# Substitutions in a nanobody modelled against an Mrr domain protein

Target, a restriction endonuclease type IV Mrr domain-containing protein from Bythopirellula polymerisocia: MNGGYIHDRNILDPLVHAFQETGAKVQLQSRSHSAGHIGYCDLTARFPDGLFVAVEIEMTTRRIANDIQKAIDLGADELWVVVPNQKVLRASRQRLQQLAPGPDVPVFILTLPQALKRVSDCIPLL

Starting nanobody (VHH): QVQLVESGGGLVQAGDSLRLSCAASGLIFSLRTMGWFRQAPGREREFVASIFLPKGRTYGTDSVKGRFAISRDNAKNTMYLQMNSLKPEDTAVYYCAATDTSDPTSEYDYWGQGTQVTVSS

A model of the two together, with the target as the first chain:
Amino acid sequence: MNGGYIHDRNILDPLVHAFQETGAKVQLQSRSHSAGHIGYCDLTARFPDGLFVAVEIEMTTRRIANDIQKAIDLGADELWVVVPNQKVLRASRQRLQQLAPGPDVPVFILTLPQALKRVSDCIPLL
Amino acid sequence: QVQLVESGGGLVQAGDSLRLSCAASGLIFSLRTMGWFRQAPGREREFVASIFLPKGRTYGTDSVKGRFAISRDNAKNTMYLQMNSLKPEDTAVYYCAATDTSDPTSEYDYWGQGTQVTVSS
Repeated sequence: MNGGYIHDRNILDPLVHAFQETGAKVQLQSRSHSAGHIGYCDLTARFPDGLFVAVEIEMTTRRIANDIQKAIDLGADELWVVVPNQKVLRASRQRLQQLAPGPDVPVFILTLPQALKRVSDCIPLL
Repeated sequence: QVQLVESGGGLVQAGDSLRLSCAASGLIFSLRTMGWFRQAPGREREFVASIFLPKGRTYGTDSVKGRFAISRDNAKNTMYLQMNSLKPEDTAVYYCAATDTSDPTSEYDYWGQGTQVTVSS
């Protein structure tokens, strides 16, 4: 049995709470549509100002390319890839650089503390 | 490779405005993010603002929100930083940077020489 639905509740639950504190509408296991395929991202958040974020929690680098495609299919304005530690963060950034030129969607590789700060600081310049 | 050349720095008084320019040349078609960093004497270089080139989304540090605006002229391959309501604490060498990755917060691969901005009180 593949038990990969929840990769780490210690990451997912704080993120959901933080998004909801901003007034964002959170959807868990959001469906994406892509050329006859249905995929799920771990969550999406839609802020009151209209910013639409797809979030994927990753313990390795293996699914980053698929995460990017799912974010594009969802029409997300940004993809956040939230990782458990600095080691996975560095490896994920290296993986993203190997996809250069990068995708046409902003991709943030974040630890949980960085993601929580970004939820608080998610205000566009001007 | 990519070359970045900053211009527009200078000495101004508190409250003044200044516009920095960053001209990009070379293999620029793969660039995904451009940004501005600054470094005051004795301090670590810090992020100021960035623009995600494909969609034009901008990001900025809290200390400059509402005062600085980043933009790009695609025809001239030039990024700008409009700096309004300048304060003495904005005094620094300002660096243009670019990367071909789509993470606006990652380390940047290409750097300009820097341009000095000095704000007197």

The site centred on the target's A100–P106 loop and the V107–I109 strand that follows it. Around these lay helix residues R93, L96, Q97, K117, R118 and D121, and the acidic pair D77 and E78. Residues are numbered sequentially along each chain, without an antibody scheme.

All complexes were computed, and every binding outcome is a prediction drawn from them, not a measurement. Each design was built on and compared with the reference, meaning the best design up to that point.

## Design 1: S30→L, F52→M, D100→W

Predicted binding to the target fell far below that of the starting nanobody. In the binder, S30 (CDR1) had rested on target P101, F52 (CDR2) had covered target D104, V105 and P106, and D100 (CDR3) had made a backbone hydrogen bond to target G102. The variant could not be placed reliably, so the loss could not be traced to one substitution. None was kept.

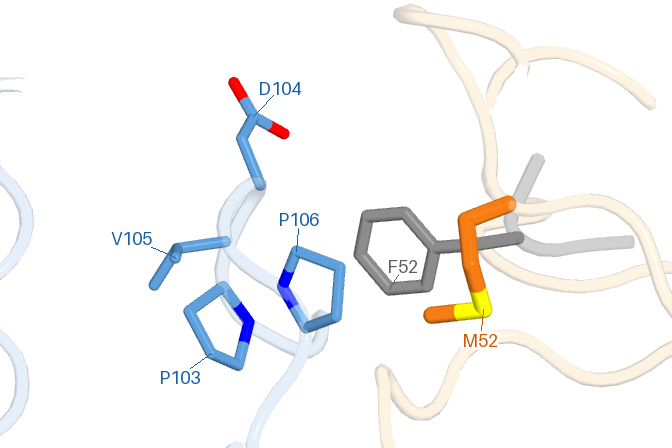
F52→M beside target P103–P106, with the old side chain gray, the new one orange and target residues blue. Dashes in these pictures mark polar contacts in a single prediction; the text follows the consensus of the predictions, so the two can differ.

## Design 2: F52→I, T101→R

This pair appeared highly detrimental to predicted binding and was dropped. Isoleucine removed the flat ring lying on the target loop, while arginine put a long, charged chain where CDR3's small T101 had met target Q97. Either might have fitted poorly, but the model gave no dependable complex to inspect.

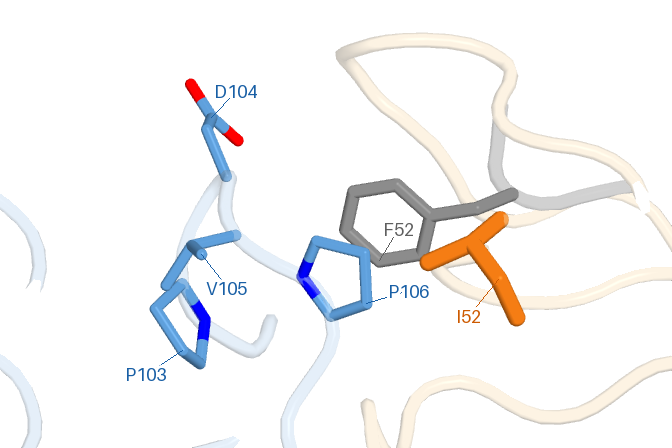
F52→I near target P103–P106, with the variant laid onto the earlier design's pose.

## Design 3: F52→M, T101→Q

These substitutions severely compromised predicted affinity, and the reference stood. The binding mode was again uncertain. Replacement of F52 was common to the designs so far, suggesting that its ring suited target V105 and P106 better than an aliphatic chain did, although it was never changed alone.

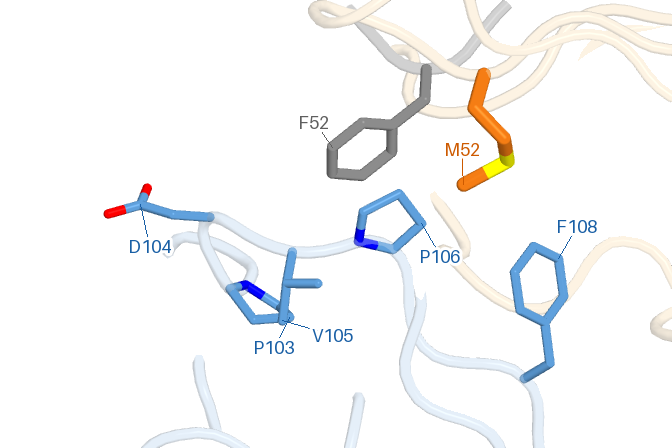
F52→M with target P103–P106 and F108.

## Design 4: D100→Y, S102→V

The computed consequence for complex formation was a loss, and neither substitution was retained. Binder S102, in CDR3, had hydrogen-bonded to the backbone of target P103 and paired backbone to backbone with target V107. Valine, which has no hydroxyl, made only packing contacts with target P106 and V107. Binder Y100 merely grazed target G102, without the earlier backbone bond. Binder R32 gained a bond to the target P103 backbone, apparently too little to offset the loosened CDR3.

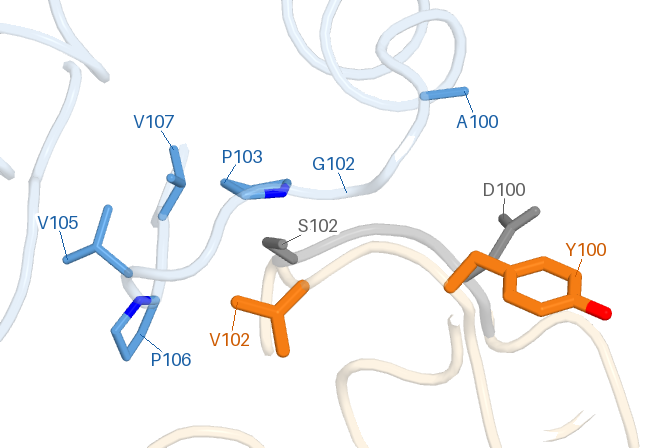
S102→V and D100→Y among target A100, G102, P103 and V105–V107.

## Design 5: D103→Y

Engagement with the target was predicted to strengthen, and this design became the reference. The CDR3 aspartate had formed a salt bridge with target R93 and touched V107. Tyrosine hydrogen-bonded to R93 and the I109 backbone, and lay against target R93, L96, V107, F108 and I109. Filling this largely nonpolar patch between helix and strand seemed worth more than the ion pair.

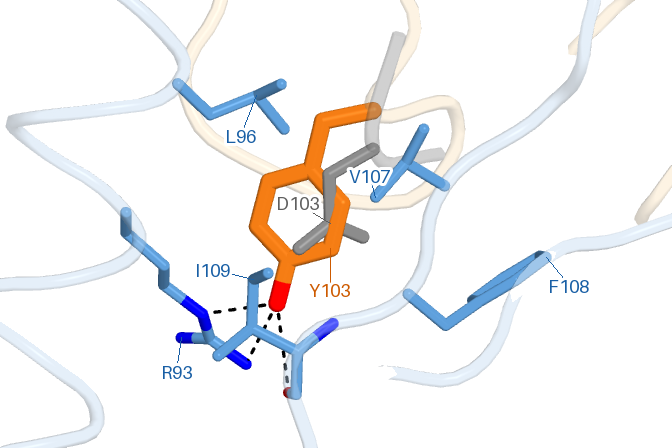
D103→Y with target R93, L96 and V107–I109.

## Design 6: F52→L, Y59→N, Y103→W

In the model, this combination seemed to hurt binding badly, and it was discarded. It altered the binder's aromatic contacts with the target loop (F52), with target E78 and F108 (Y59, in CDR2) and with the patch beside target R93 (Y103). With no trustworthy placement, the effects of shrinking the CDR2 residues and enlarging the CDR3 one could not be separated.

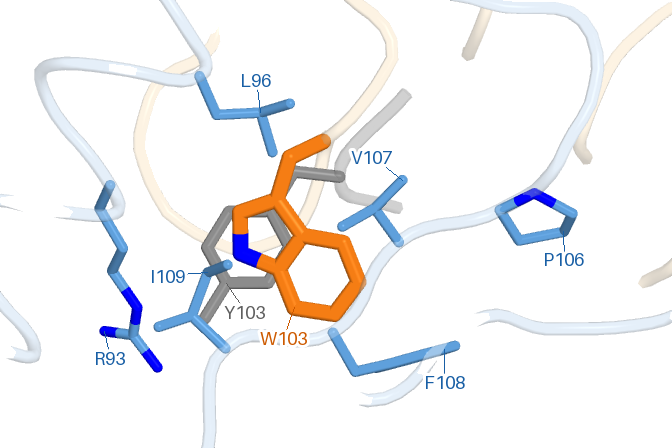
Y103→W near target R93, L96 and P106–I109, with the variant laid onto the earlier design's pose.

## Design 7: T33→A, S106→G

Predicted binding showed a gain over the reference, and both substitutions were carried forward. Binder position 33 (CDR1) made no lasting target contact before or after. Binder S106 (CDR3) had only brushed target R93, and glycine lost even that. A hydrogen bond from binder T58 to the target L126 backbone also disappeared. The contacts did not explain the gain, though smaller residues may have let the loops settle more easily.

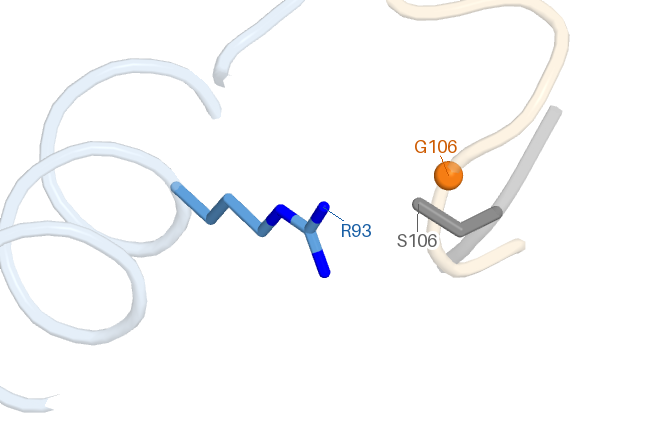
S106→G beside target R93.

## Design 8: R32→K, A33→F, S102→Y

This set appeared strongly unfavorable in the prediction and was not kept. In CDR1, K32 preserved arginine's salt bridge to target D104 and hydrogen bond to the G102 backbone, and F33 reached target P106. Binder Y102 added contact with target L96 and L99 but lacked serine's bond to the P103 backbone. Meanwhile binder S30, P54 and T101 lost their contacts with target P101, D104 and Q97, respectively. The added bulk may have pushed neighbouring residues off the surface.

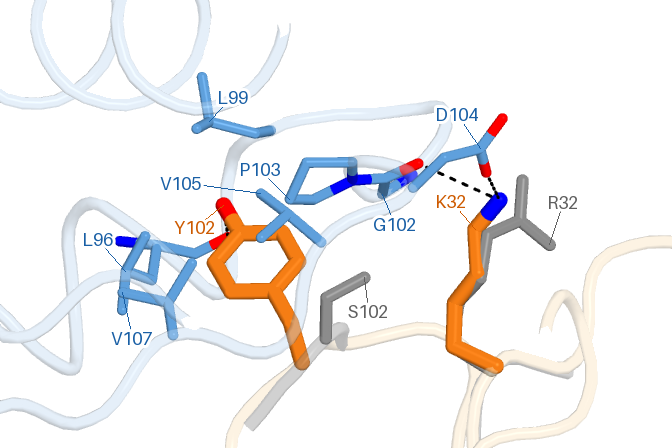
S102→Y and R32→K with target L96, L99, G102–V105 and V107.

## Design 9: R57→Y, T105→E

These substitutions boosted predicted affinity and entered the reference. In CDR2, R57 had formed a salt bridge with target E78, whereas tyrosine hydrogen-bonded to D77 and rested against D77 and P106. In CDR3, E105 kept threonine's contact with target F108 and added a salt bridge to R118. A ring against proline and an acid beside arginine were both plausible benefits, but their shares were unresolved.

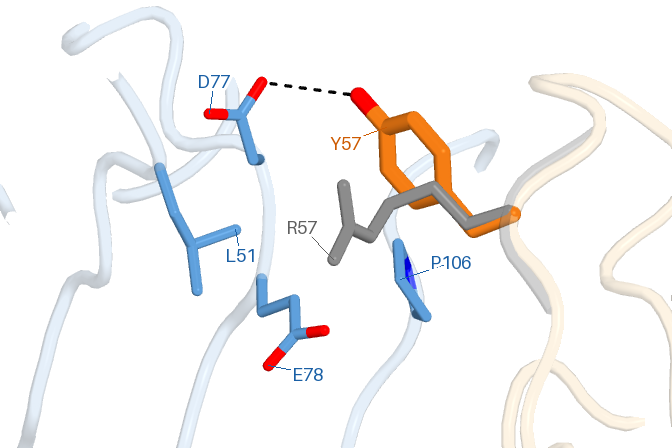
R57→Y with target L51, D77, E78 and P106.

## Design 10: Y103→R

The modelled effect on complex formation was a large loss, so tyrosine stayed. No reliable pose emerged. Tyrosine had lain against target R93, L96, F108 and I109, and arginine would have brought a positive charge next to R93 and into mostly nonpolar surroundings, a likely cause of the loss.

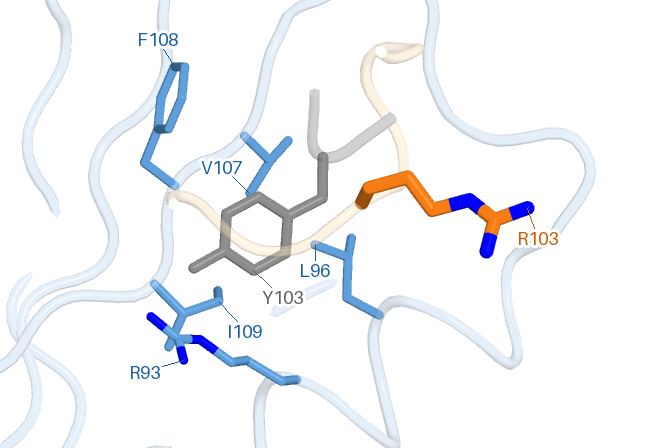
Y103→R with target R93, L96 and V107–I109.

## Design 11: R32→K, Y57→L, Y103→P

Predicted engagement faded sharply, leaving the reference unchanged. Binder K32 kept arginine's contacts, and L57 still met target D77 and P106, without the hydrogen bond. Proline at binder 103 scarcely reached target L96 and V107. The backbone bonds from binder D100 to target G102 and from binder S102 to target V107 were lost, as was binder T101's contact with target L96. Proline may have distorted CDR3, and new contacts from binder K55 and Y59 did not compensate.

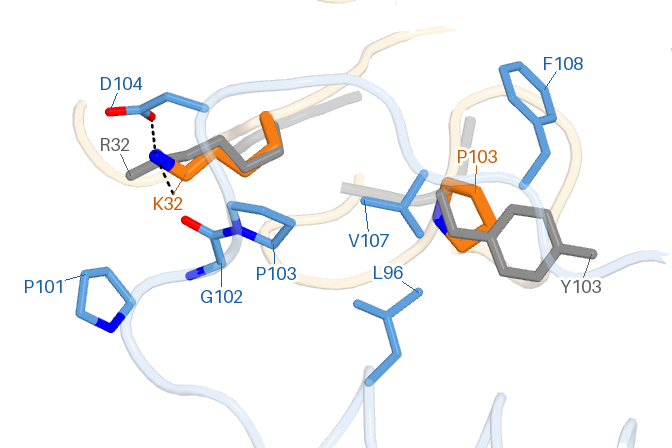
R32→K and Y103→P with target L96, P101–D104, V107 and F108.

## Design 12: T101→S, E107→P

These CDR3 substitutions seemed to hurt modelled binding and were dropped. Binder T101 had touched target L96 and Q97, while serine, a methyl group smaller, reached only Q97. Binder E107 had hydrogen-bonded to target Q97, which proline only skimmed. Both changes thinned the contact with the helix, which could account for the decline.

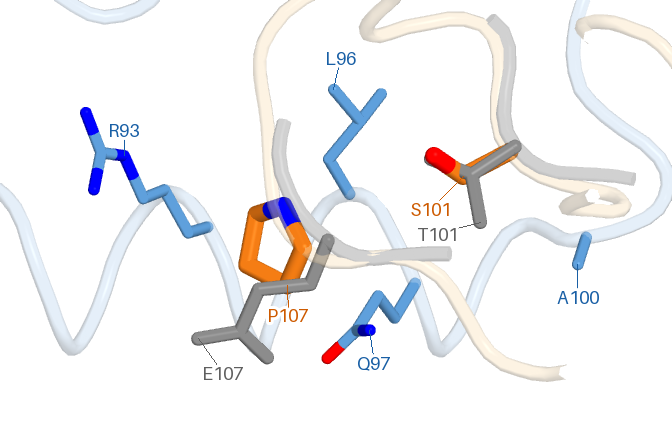
T101→S and E107→P facing target R93, L96, Q97 and A100.

## Design 13: Y59→H, Y103→F, E105→Q

Predicted binding suffered a large loss relative to the reference, which was retained. Each change was conservative in shape but altered a polar partner: binder Y59 had bonded to target E78, Y103 to target R93 and I109, and E105 had paired with target R118. The complex was too uncertain to show which mattered.

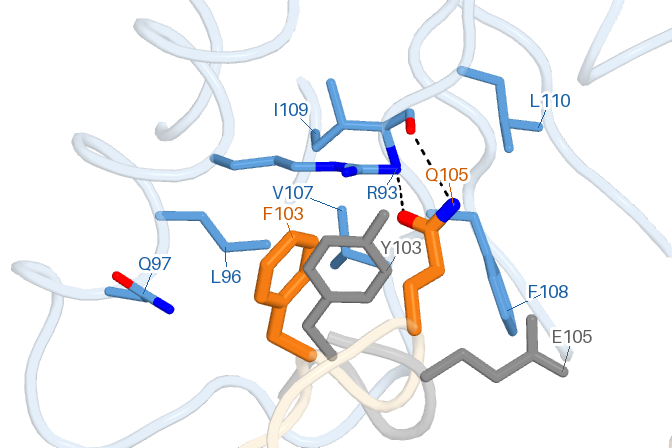
Y103→F and E105→Q with target R93, L96, Q97 and V107–L110.

## Design 14: R32→G, Y103→F

The pair appeared very damaging to predicted binding and was set aside. Glycine removed the binder side chain that had engaged target G102 and D104, and phenylalanine removed tyrosine's hydroxyl near target R93 and I109. No settled pose was available to apportion the loss.

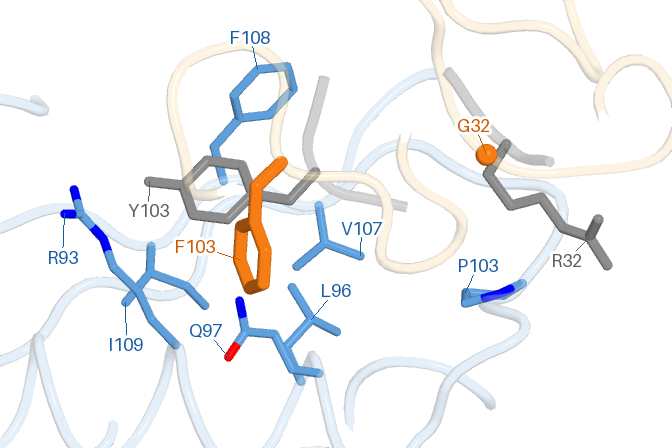
Y103→F and R32→G near target R93, L96, Q97, P103 and V107–I109, with the variant laid onto the earlier design's pose.

## Design 15: P54→R, P104→L, E105→I

These substitutions greatly reduced predicted affinity, and none was adopted. Binder P54 (CDR2) had rested on target D104, and binder P104 (CDR3) on target P106 and F108. Replacing the prolines may have loosened both loops, and isoleucine could not pair with target R118. The variant had no credible placement against which to check this.

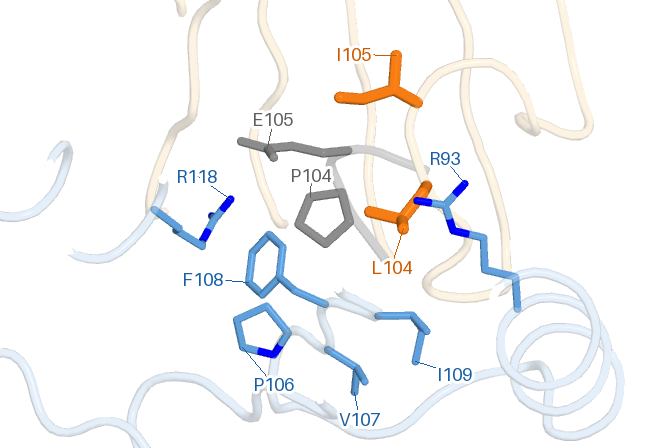
P104→L and E105→I near target R93, P106–I109 and R118, with the variant laid onto the earlier design's pose.

## Design 16: R32→E, Y59→G

Computed complex formation deteriorated steeply, and the reference held. Glutamate at binder 32 would have faced the like charge of target D104, and glycine at binder 59 had no side chain to offer target E78 or F108. Both explanations remained inferences, since the pose was unresolved.

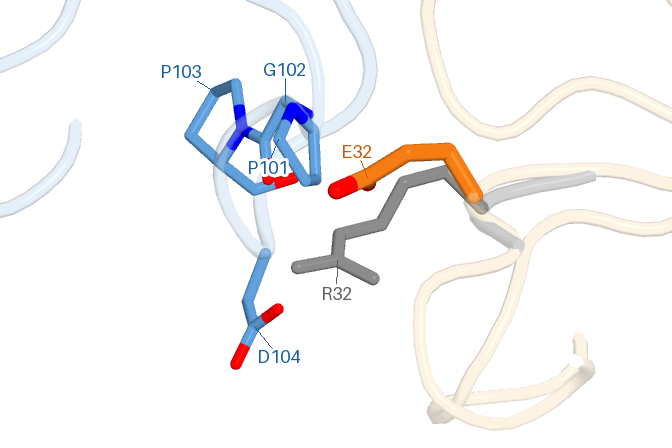
R32→E near target P101–D104, with the variant laid onto the earlier design's pose.

## Design 17: R32→K, D100→Y, Y103→M

Engagement was predicted to improve, and all three substitutions passed into the reference. Binder K32 maintained the bonds to target G102 and D104. Binder Y100 added contact with target P101 and, unlike in design 4, kept the backbone bond to G102, perhaps because binder S102 was intact. Binder M103 lay against target R93 and L96 but gave up tyrosine's hydrogen bonds and its contacts with F108 and I109. Binder T101 also left target L96. The contacts explained the gain only partly, and no single substitution could be credited.

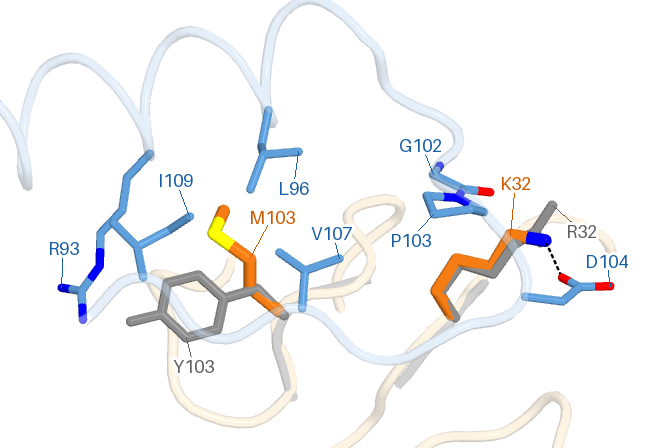
Y103→M and R32→K with target R93, L96, G102–D104, V107 and I109.

## Design 18: S102→R

This substitution seemed to hurt predicted binding severely and was rejected. Arginine kept the backbone pairing with target V107 and added a salt bridge to target D104 and a bond to the A100 backbone, but lost serine's contacts with G102 and P103. Binder K32 moved against target D104 and lost its bond to G102, while binder S30 and Y100 both left target P101. The long chain probably crowded the loop, costing more than the new ion pair returned.

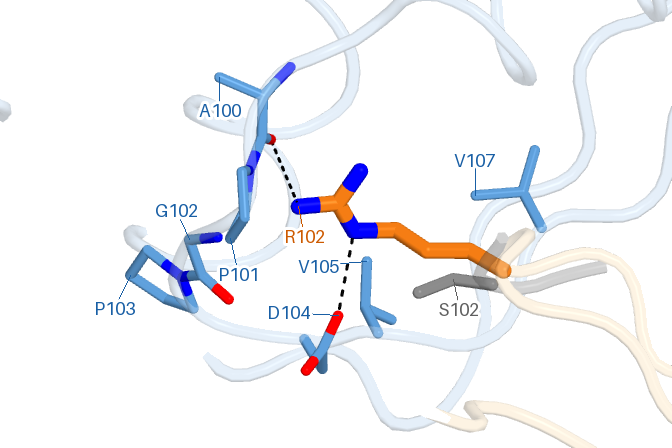
S102→R with target A100–V105 and V107.

## The resulting nanobody

Design 17 was the best overall: QVQLVESGGGLVQAGDSLRLSCAASGLIFSLKAMGWFRQAPGREREFVASIFLPKGYTYGTDSVKGRFAISRDNAKNTMYLQMNSLKPEDTAVYYCAATYTSMPEGEYDYWGQGTQVTVSS

It carried R32→K, T33→A, R57→Y, D100→Y, D103→M, T105→E and S106→G. Its predicted binding was far better than that of the starting nanobody, and its interface was modelled with confidence.

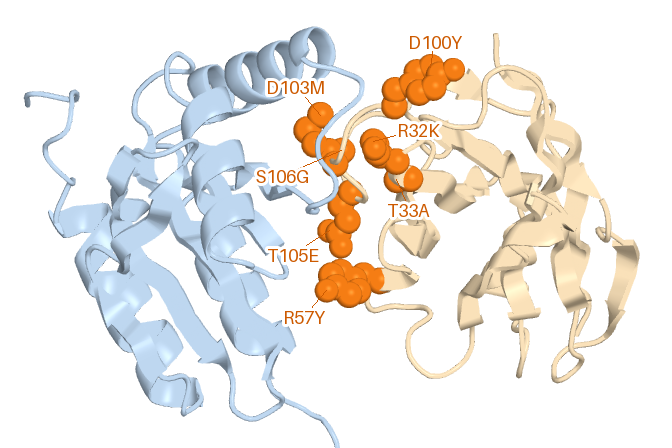
The final complex, with the target pale blue, the binder pale orange and side chains that differ from the start as orange spheres.

## What the predictions favor at this site

The predictions favored a CDR3 held by backbone hydrogen bonds, from binder 100 to target G102 and from binder 102 to target V107. Small, polar serine suited position 102, where every larger replacement was part of a loss. Binder 103 did best with a sizeable uncharged side chain against target R93 and L96, either tyrosine or, alongside other changes, methionine.

The remaining preferences rested on combined substitutions and were less certain. The better designs had arginine or lysine at binder 32 for target D104, and glutamate at 105 for target R118. They used rings on the target's exposed loop and strand: F52 over V105 and P106, Y57 at D77 and P106, Y59 at E78 and F108, and Y100 on P101. They also retained binder P54, T101 and P104, with small residues at 33 and 106.

The models argued most directly against arginine at binder 102 or 103. They also counselled against replacing F52, removing the positive charge at 32, and introducing prolines that could disturb CDR3. Added contacts did not pay when the existing hold on the target loop was lost.